# Fitting a helical minibinder to a JAB domain-containing protein

The starting design is a 66-residue minibinder with three helices. Its first helix lies across the strands of the target, a JAB domain-containing protein, and the other two meet target helices on either side.

Target sequence: MSIDFRYLIPEPIYNELIDLAKEGKEENNKIVAGWLFADRKENFGIVKGYEITKDPAKAHEKPKSWMRMKKRKLFQMRKYKEEDQIDIVWQFHTHPDGKEELHDMDLQILNYLSTGVMVIITPNNIVGWYFDKRETKKPIIDKMVFEIINE

Starting design: QKSSKESKQKMALLRFQLYFYLAQGQMTEDKAHEIVDSMPFSEEEKKELHKSVKVMAKMAKKLNQQ

Structure prediction before any mutation:
């Protein structure tokens, strides 16, 4: 499999995600986090939707209530209920400050991961960070650029 | 001794990221605790985060046992 995998995002979804970062900037740099859901094709992935997640802080205060919500398919997208064929799940969070780079906390987490993607949403664009430490003495961190599609 | 708004947002983001990787099977509970300990949070904040990790890891284990 080539690492030249293309990342496609419908314009309406792109604009909604950008608006999350813009709104957060106006709300004292509020960070929003969630999951992107995508269908995998041979040479590309196409975003089908997203879900904003609630802060799990309340999990330790009311664990049964939070666990019950999780059992109701926390990953289920409402607009994809009948035909959820989600092959790819990427975490995202916003950077209201406009910086596309991973912050120190993100980098600290990467030290404990072998491979994956972190998606960063700024008020201006969406980038992904692919990382892979499985085979090499030197970890790979590459920038992923999402292609906006009109469909 | 109360957490700042900025610190509370960073704690929330950390919980979200740890849960995502725990739920995906890419992270063990022990590693999540190590990450908490490595972060520049107060001891009280770390205590809260460790409680969250315990709950999140339990949920992740249930998801991965199906």
């Amino acid at each position: 499999m080539s690492i030249d995998f293309r990342y496609l995002i419908p314009e309406p979804i792109y604009n909604e995600l950008i608006d999350l970062a813009k709104e957060g900037k106006e709300e004292n740099n509020k960070i929003v986090a969630g999951w992107l859901f995508a269908d995998r094709k041979e040479n590309f992935g196409i975003v089908k939707g997203y879900e904003i997640t609630k802060d799990p802080a309340k999990a330790h205060e009311k664990p049964k209530s939070w666990m019950r919500m999780k059992k109701r398919k926390l990953f289920q997208m409402r607009k994809y209920k009948e035909e959820d064929q989600i092959d790819i799940v990427w975490q995202f969070h916003t950077h209201p400050d406009g910086k596309e780079e991973l912050h120190d906390m993100d980098l600290q987490i990467l030290n404990y991961l072998s491979t994956g993607v972190m998606v960063i949403i700024t008020p201006n664009n969406i980038v992904g960070w692919y990382f892979d430490k499985r085979e090499t003495k030197k970890p790979i961190i590459d920038k992923m650029v999402f292609e906006i599609i009109n469909e | 001794q109360k957490s700042s708004k900025e610190s509370k947002q960073k704690m929330a983001l950390l919980r979200f990221q740890l849960y995502f990787y725990l739920a995906q099977g890419q992270m063990t509970e022990d590693k999540a605790h190590e990450i908490v300990d490595s972060m520049p949070f107060s001891e009280e904040e770390k205590k809260e985060l460790h409680k969250s990790v315990k709950v999140m890891a339990k949920m992740a284990k249930k998801l991965n046992q199906q």

On the binder's helix 1, F16 and F20 face the strands around target W35 and Q91, while L14, Q17 and Y21 reach target I109. Helix 2 rests against target Y112, and helix 3 runs past target H60 and W66. All structures and outcomes here come from computation, with nothing measured by experiment.

Each trial mutates the running best, which at first is the starting design.

## The central strands and the H60 flank

Does F20I send predicted binding up, down or flat? Down. The binder's F20 spreads its ring over target W35, V89, W90 and Q91, whereas isoleucine reaches only W35 and Q91. The binder's Q17 also loses its hydrogen bond to target D106. A shorter, branched side chain probably cannot cover this broad patch.

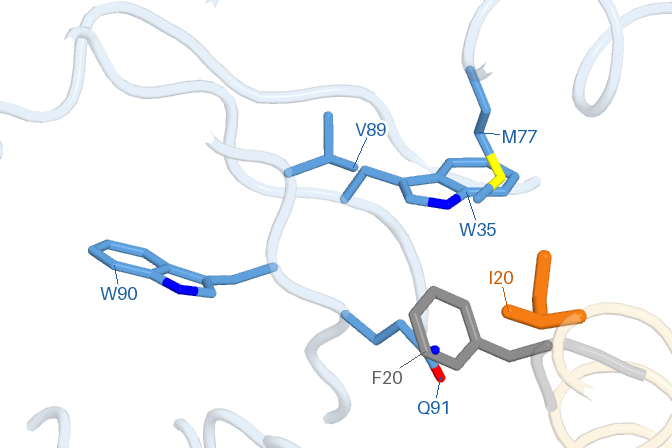
F20I beside target W35, V89, W90 and Q91, with the old side chain in gray, the new one in orange and target residues in blue. Dashes in these pictures mark polar contacts in a single prediction; the description keeps to bonds found in a majority of the models.

Is S52L predicted to be a stronger binder than the running best, or a weaker one? A weaker one. On helix 3, S52 hydrogen-bonds to target H60. Leucine still touches that histidine but has no hydroxyl to bond with, and the binder's Q9 loses its bond to the target's I31 backbone. Nonpolar contact seems a poor trade here.

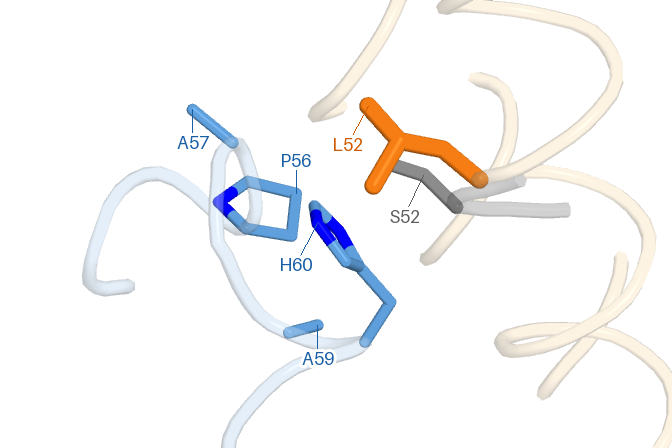
S52L near target P56, A57, A59 and H60.

Does Q17R/F20K affect binding? It seems to: predicted binding weakens sharply. The pair replaces a hydrogen bond to target D106 and the ring covering target V89 and W90 with two positive charges. No reliable bound arrangement emerges, so the new contacts are unknown. Burying charge against a largely nonpolar surface is a plausible cause, though neither mutation can be singled out.

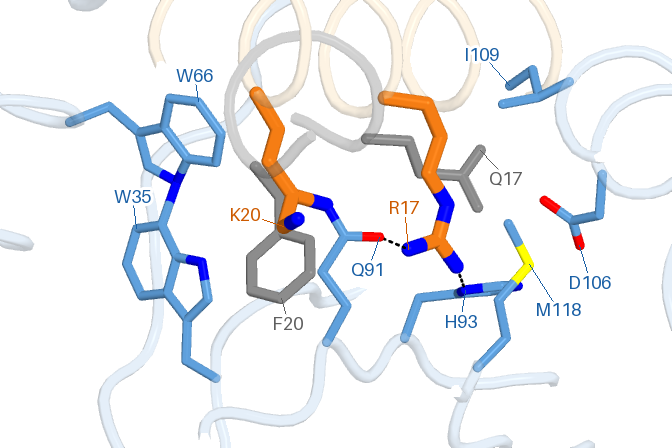
Q17R/F20K with target W35, Q91, H93, D106 and I109.

Up, down or flat for R15L/Q17F? Down, by prediction. Losing the binder's R15 removes a salt bridge to target D55, and the leucine meets target H60 instead. F17 trades the D106 hydrogen bond for contact with target Q91, H93 and M118, keeping I109. The binder moves, and its Y21 loses both target I109 and a hydrogen bond to Q91. The new ring may crowd Y21, but the two mutations are not separated.

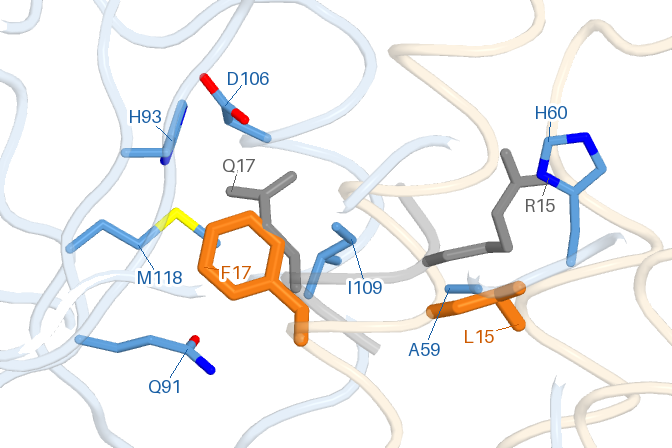
R15L/Q17F among target H60, Q91, H93, I109 and M118.

Is K51R expected to bind more strongly or more weakly? Neither; it comes out about equal. K51, on helix 3, has no lasting contact with the target, and arginine only grazes target H60. Exchanging positive side chains at the rim appears to matter little.

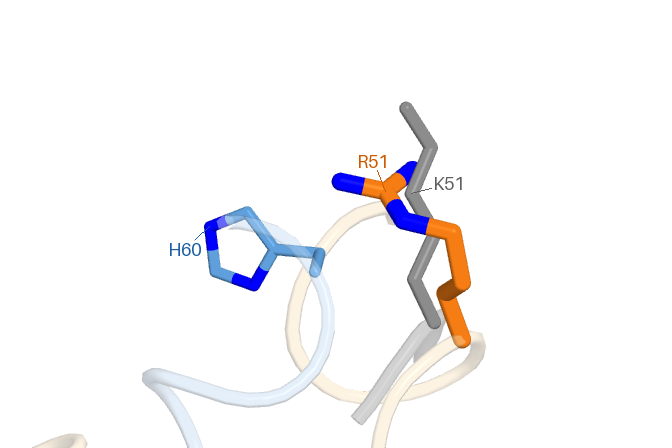
K51R next to target H60.

## Along helix 1 and its neighbors

Does Q9L change how the binder holds the target? It appears to: modelled binding weakens. Near the start of helix 1, Q9 hydrogen-bonds to the backbone of target I31. Leucine cannot do that and merely brushes target N29. The backbone of this loop seems to favor a polar partner.

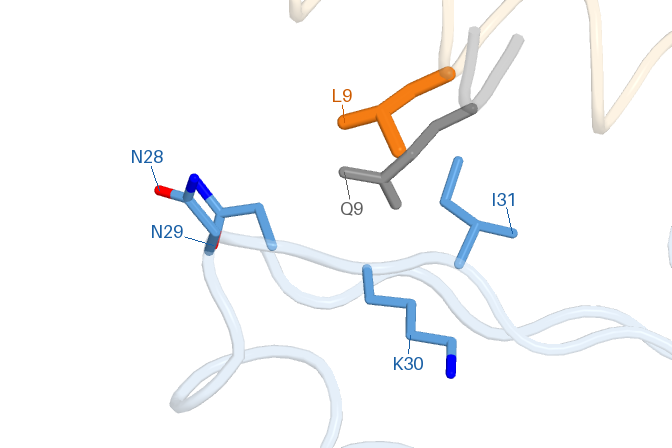
Q9L at the target loop of N28, N29, K30 and I31.

Which way does R15I move predicted binding: up, down or flat? Flat. The binder gives up its salt bridge to target D55 and the arginine's contacts with P56 and A57, while isoleucine settles against target A59 and H60. The salt bridge looks dispensable, perhaps because it is exposed to water or because the new contacts compensate.

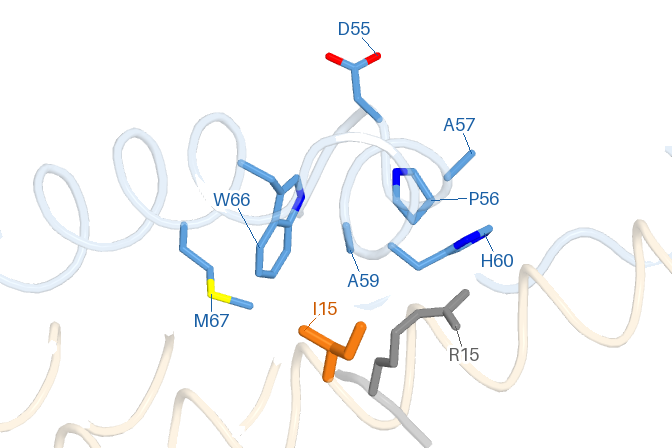
R15I near target D55, P56, A57, A59 and H60.

Stronger or weaker with Y21M/M59L? Weaker, in the prediction. Methionine at binder position 21 keeps target I109 and L113 but loses M118 and the tyrosine's hydrogen bond to Q91. On helix 3, L59 keeps target W66 and M67 but loses K70. Both sites give something up, so either could be responsible.

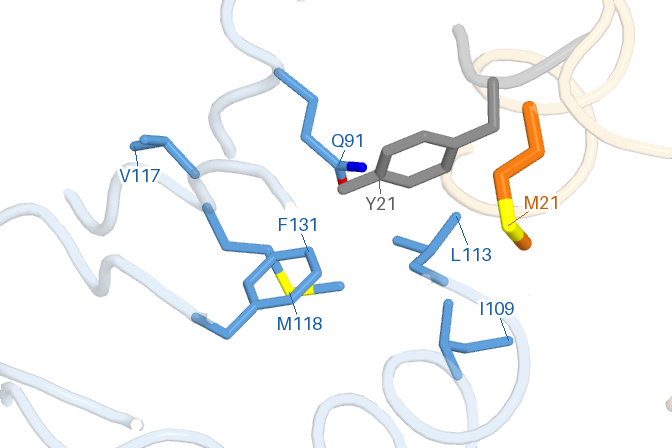
Y21M beside target Q91, I109, L113 and M118.

Does K10Q make a difference? It seems to: predicted binding improves. The binder's K10 only skims target M105, while glutamine rests against it. Its neighbor Q9 also gains a hydrogen bond to the target's N29 backbone. A neutral side chain may sit more comfortably by the methionine and help seat this end of helix 1. K10Q is carried forward into the running best.

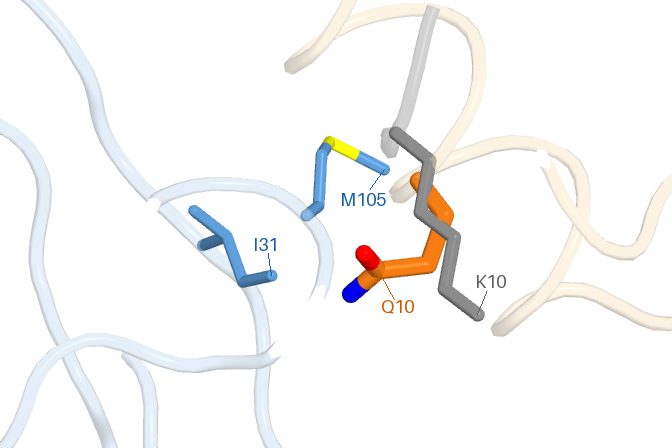
K10Q with target I31 and M105.

Is F16Y/F41I up, down or flat? Down, as computed. Tyrosine at binder position 16 keeps target A33 and T53, leaves P56, reaches W66 and Q91, and hydrogen-bonds to the G34 backbone. In the binder's loop after helix 2, F41 loses a faint touch on target M105, and the binder's L13 also leaves M105. The extra hydrogen bond does not rescue the pair, though which mutation costs more is unclear.

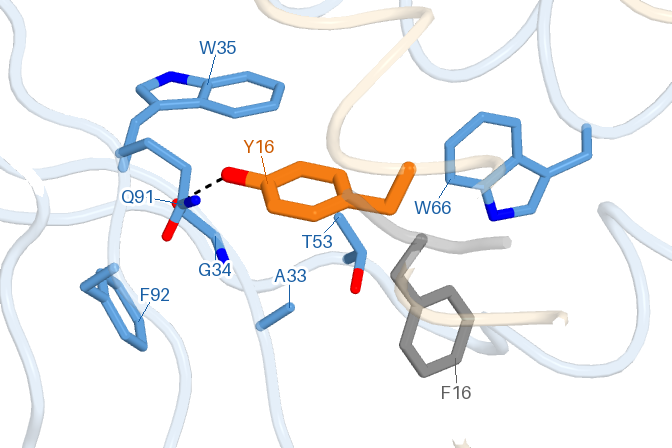
F16Y among target A33, G34, T53, W66 and Q91.

## Around target M105 and I109

Would F41R make a stronger or a weaker binder? A weaker one is predicted. The binder's F41 hardly reaches target M105, and arginine makes no regular contact at all. Yet the binder repositions, its Q10 leaving M105 and its R15 leaving target P56 and A57. Since both replacements of F41 appear in weaker designs, the ring may support the binder's own shape.

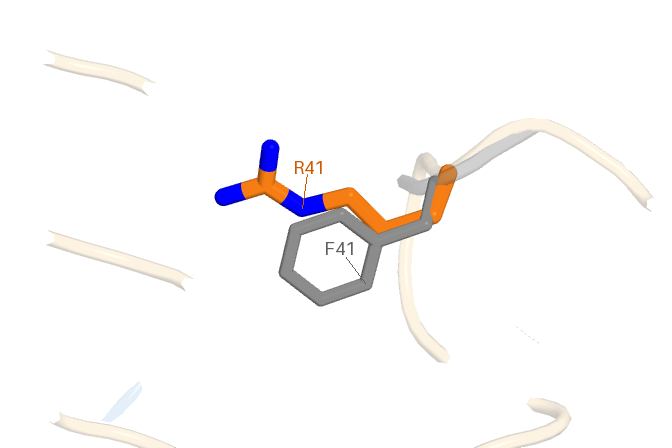
F41R, with the old binder laid onto the new pose and no target residue close enough to draw.

Does Q17L/I35V alter binding? It appears to: predicted binding improves. L17 gives up the hydrogen bond to target D106 and nestles among Q91, H93 and I109. On helix 2, the smaller V35 keeps target I109 and Y112 and adds Q108. The binder resettles, bringing its F20 against target W90.

Leucine may fill this site without the bulk of the phenylalanine tried earlier, but neither mutation is tested alone. Both join K10Q in the running best.

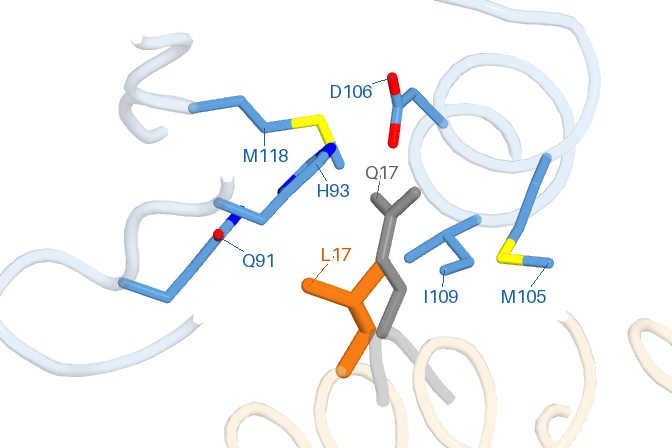
Q17L among target Q91, H93, D106 and I109.

Up, down or flat with Y21N? Far down, in the prediction. The binder's Y21 lies against target I109, L113 and M118 and hydrogen-bonds to Q91. Asparagine keeps only L113. The binder shifts, with its L17 losing target Q91 and its F20 losing V89. A short polar side chain apparently replaces neither the ring's surface nor the hydroxyl's reach.

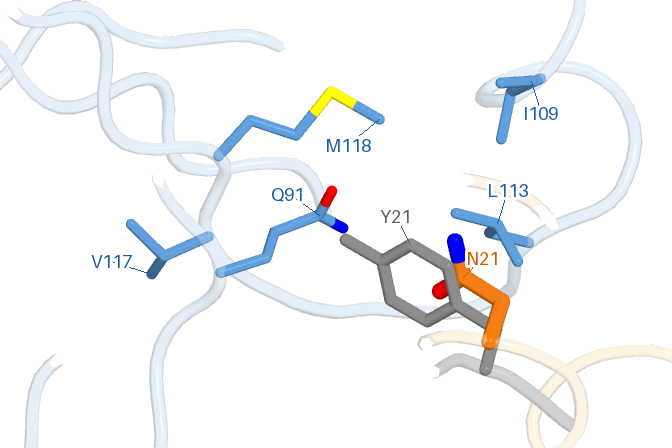
Y21N with target Q91, I109, L113 and M118.

Is G25Y/M39Q stronger or weaker than the running best? It is modelled as weaker. Both sites are in binder loops, and position 25 has no consistent target contact before or after. M39 touches target M105 and Q108, but glutamine keeps only M105. The binder moves and its Y21 loses the Q91 hydrogen bond. Either the lost methionine contact or strain from replacing a flexible glycine could explain this.

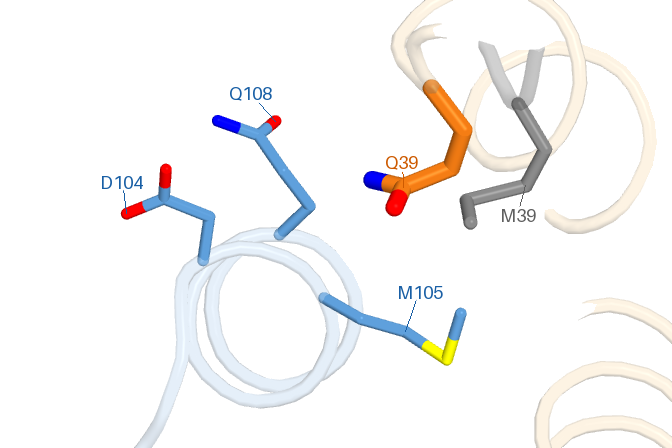
M39Q near target D104, M105 and Q108.

Does L14E affect binding? It seems to: predicted binding weakens greatly. The binder's L14 lies against target M105 and I109. Glutamate keeps both and even hydrogen-bonds to the D106 backbone, but it brings a negative charge close to that aspartate's own. The binder is displaced, its L13 leaving M105 and its V35 leaving I109. Repulsion and the cost of burying a charge probably outweigh the new bond.

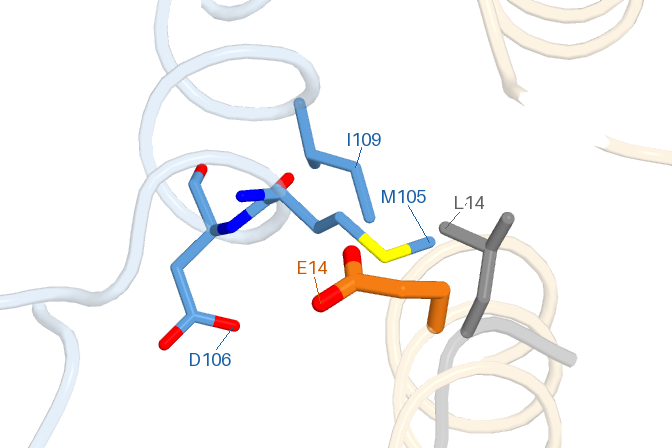
L14E beside target M105, D106 and I109.

## The rim and the surface around target L113

Does A23L push predicted binding up, down or neither? Neither. A23, late in helix 1, has no persistent target contact, and leucine only just reaches target K70. Small gains and a loss elsewhere leave the outcome about the same. The added bulk seems to find little surface to cover.

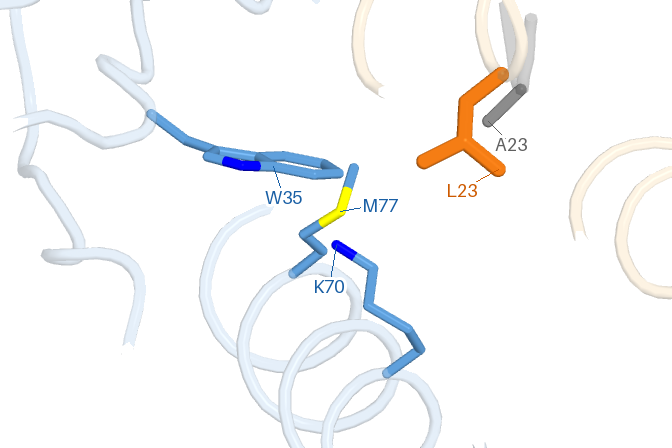
A23L near target W35, K70 and M77.

Stronger or weaker for Y21N/M59E? Much weaker, by prediction. N21 again keeps only target L113, losing I109, M118 and the Q91 hydrogen bond. On helix 3, glutamate drops the contact M59 made with target M67. Y21N alone already causes a large predicted loss, so this says little about M59E.

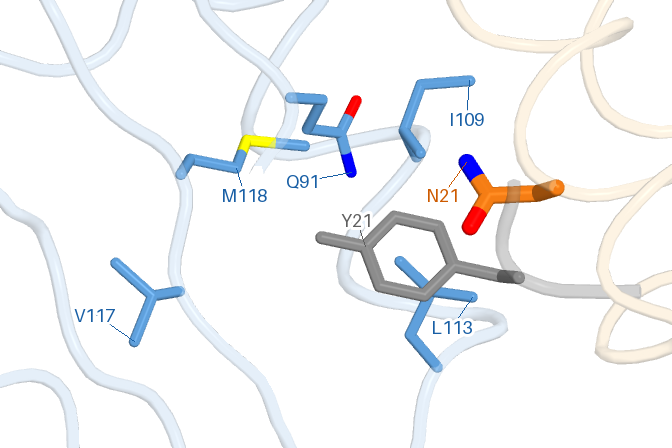
Y21N beside target Q91, I109, L113 and M118.

Does Q26E change predicted binding? It doesn't appear to. In the loop after helix 1, glutamine and glutamate both lightly brush the target from Y112 to T115. A negative charge is probably tolerated here because it can stay in water.

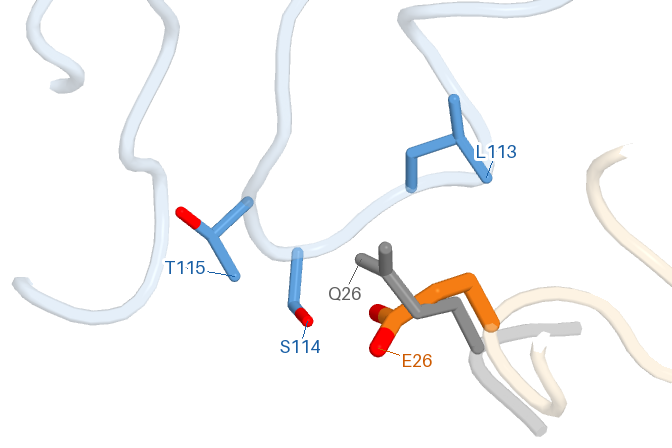
Q26E alongside target L113, S114 and T115.

Up, down or flat for L14F/Q65S? Down, as modelled. F14 touches the same target residues as leucine, M105 and I109, while binder position 65 stays clear of the target either way. The binder's Q10 loses target M105, and its E34 loses a hydrogen bond to target Y112. The larger ring may nudge its neighbors away, though Q65S cannot be excluded.

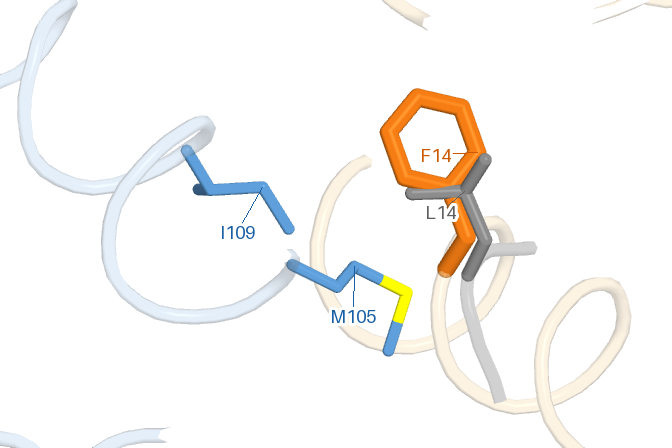
L14F against target M105 and I109.

## What this target wants

The best design overall is K10Q/Q17L/I35V. It has a confidently modelled interface and is predicted to bind far better than the starting design.

Final design: QKSSKESKQQMALLRFLLYFYLAQGQMTEDKAHEVVDSMPFSEEEKKELHKSVKVMAKMAKKLNQQ

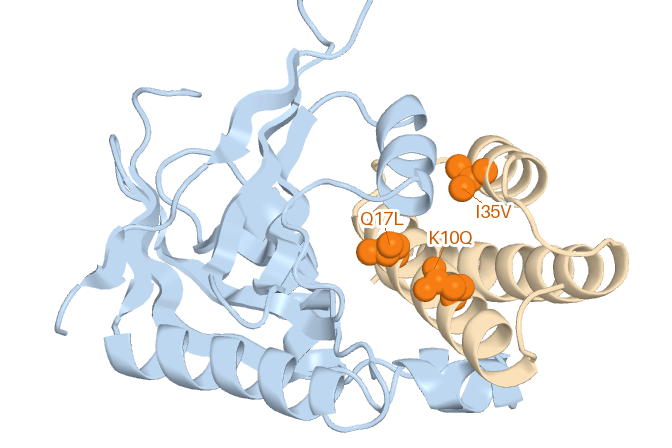
The final complex, with the target in pale blue, the binder in pale orange and side chains that differ from the start as orange spheres.

The predictions favor an interface carried by the binder's helix 1. Position 20 prefers a broad aromatic ring over target W35, V89 and W90, with F16 alongside. Position 21 prefers tyrosine, which covers target I109, L113 and M118 while bonding to Q91. Leucines at binder positions 14 and 17 suit the surface around target I109, although the evidence for L17 comes paired with V35 on helix 2.

Toward the edges, the predictions favor neutral polar side chains on the binder: Q9 for the target's loop backbone, Q10 beside target M105, and S52 for target H60. Binder positions 15, 23, 26 and 51 tolerate the substitutions tried, while F41 seems worth keeping despite its slight contact.

The changes to avoid, by these predictions, are shrinking the binder's rings at 20 and 21, swapping its hydrogen-bonding residues at 9 and 52 for leucine, and putting charge into the middle of the interface, especially an acid next to target D106.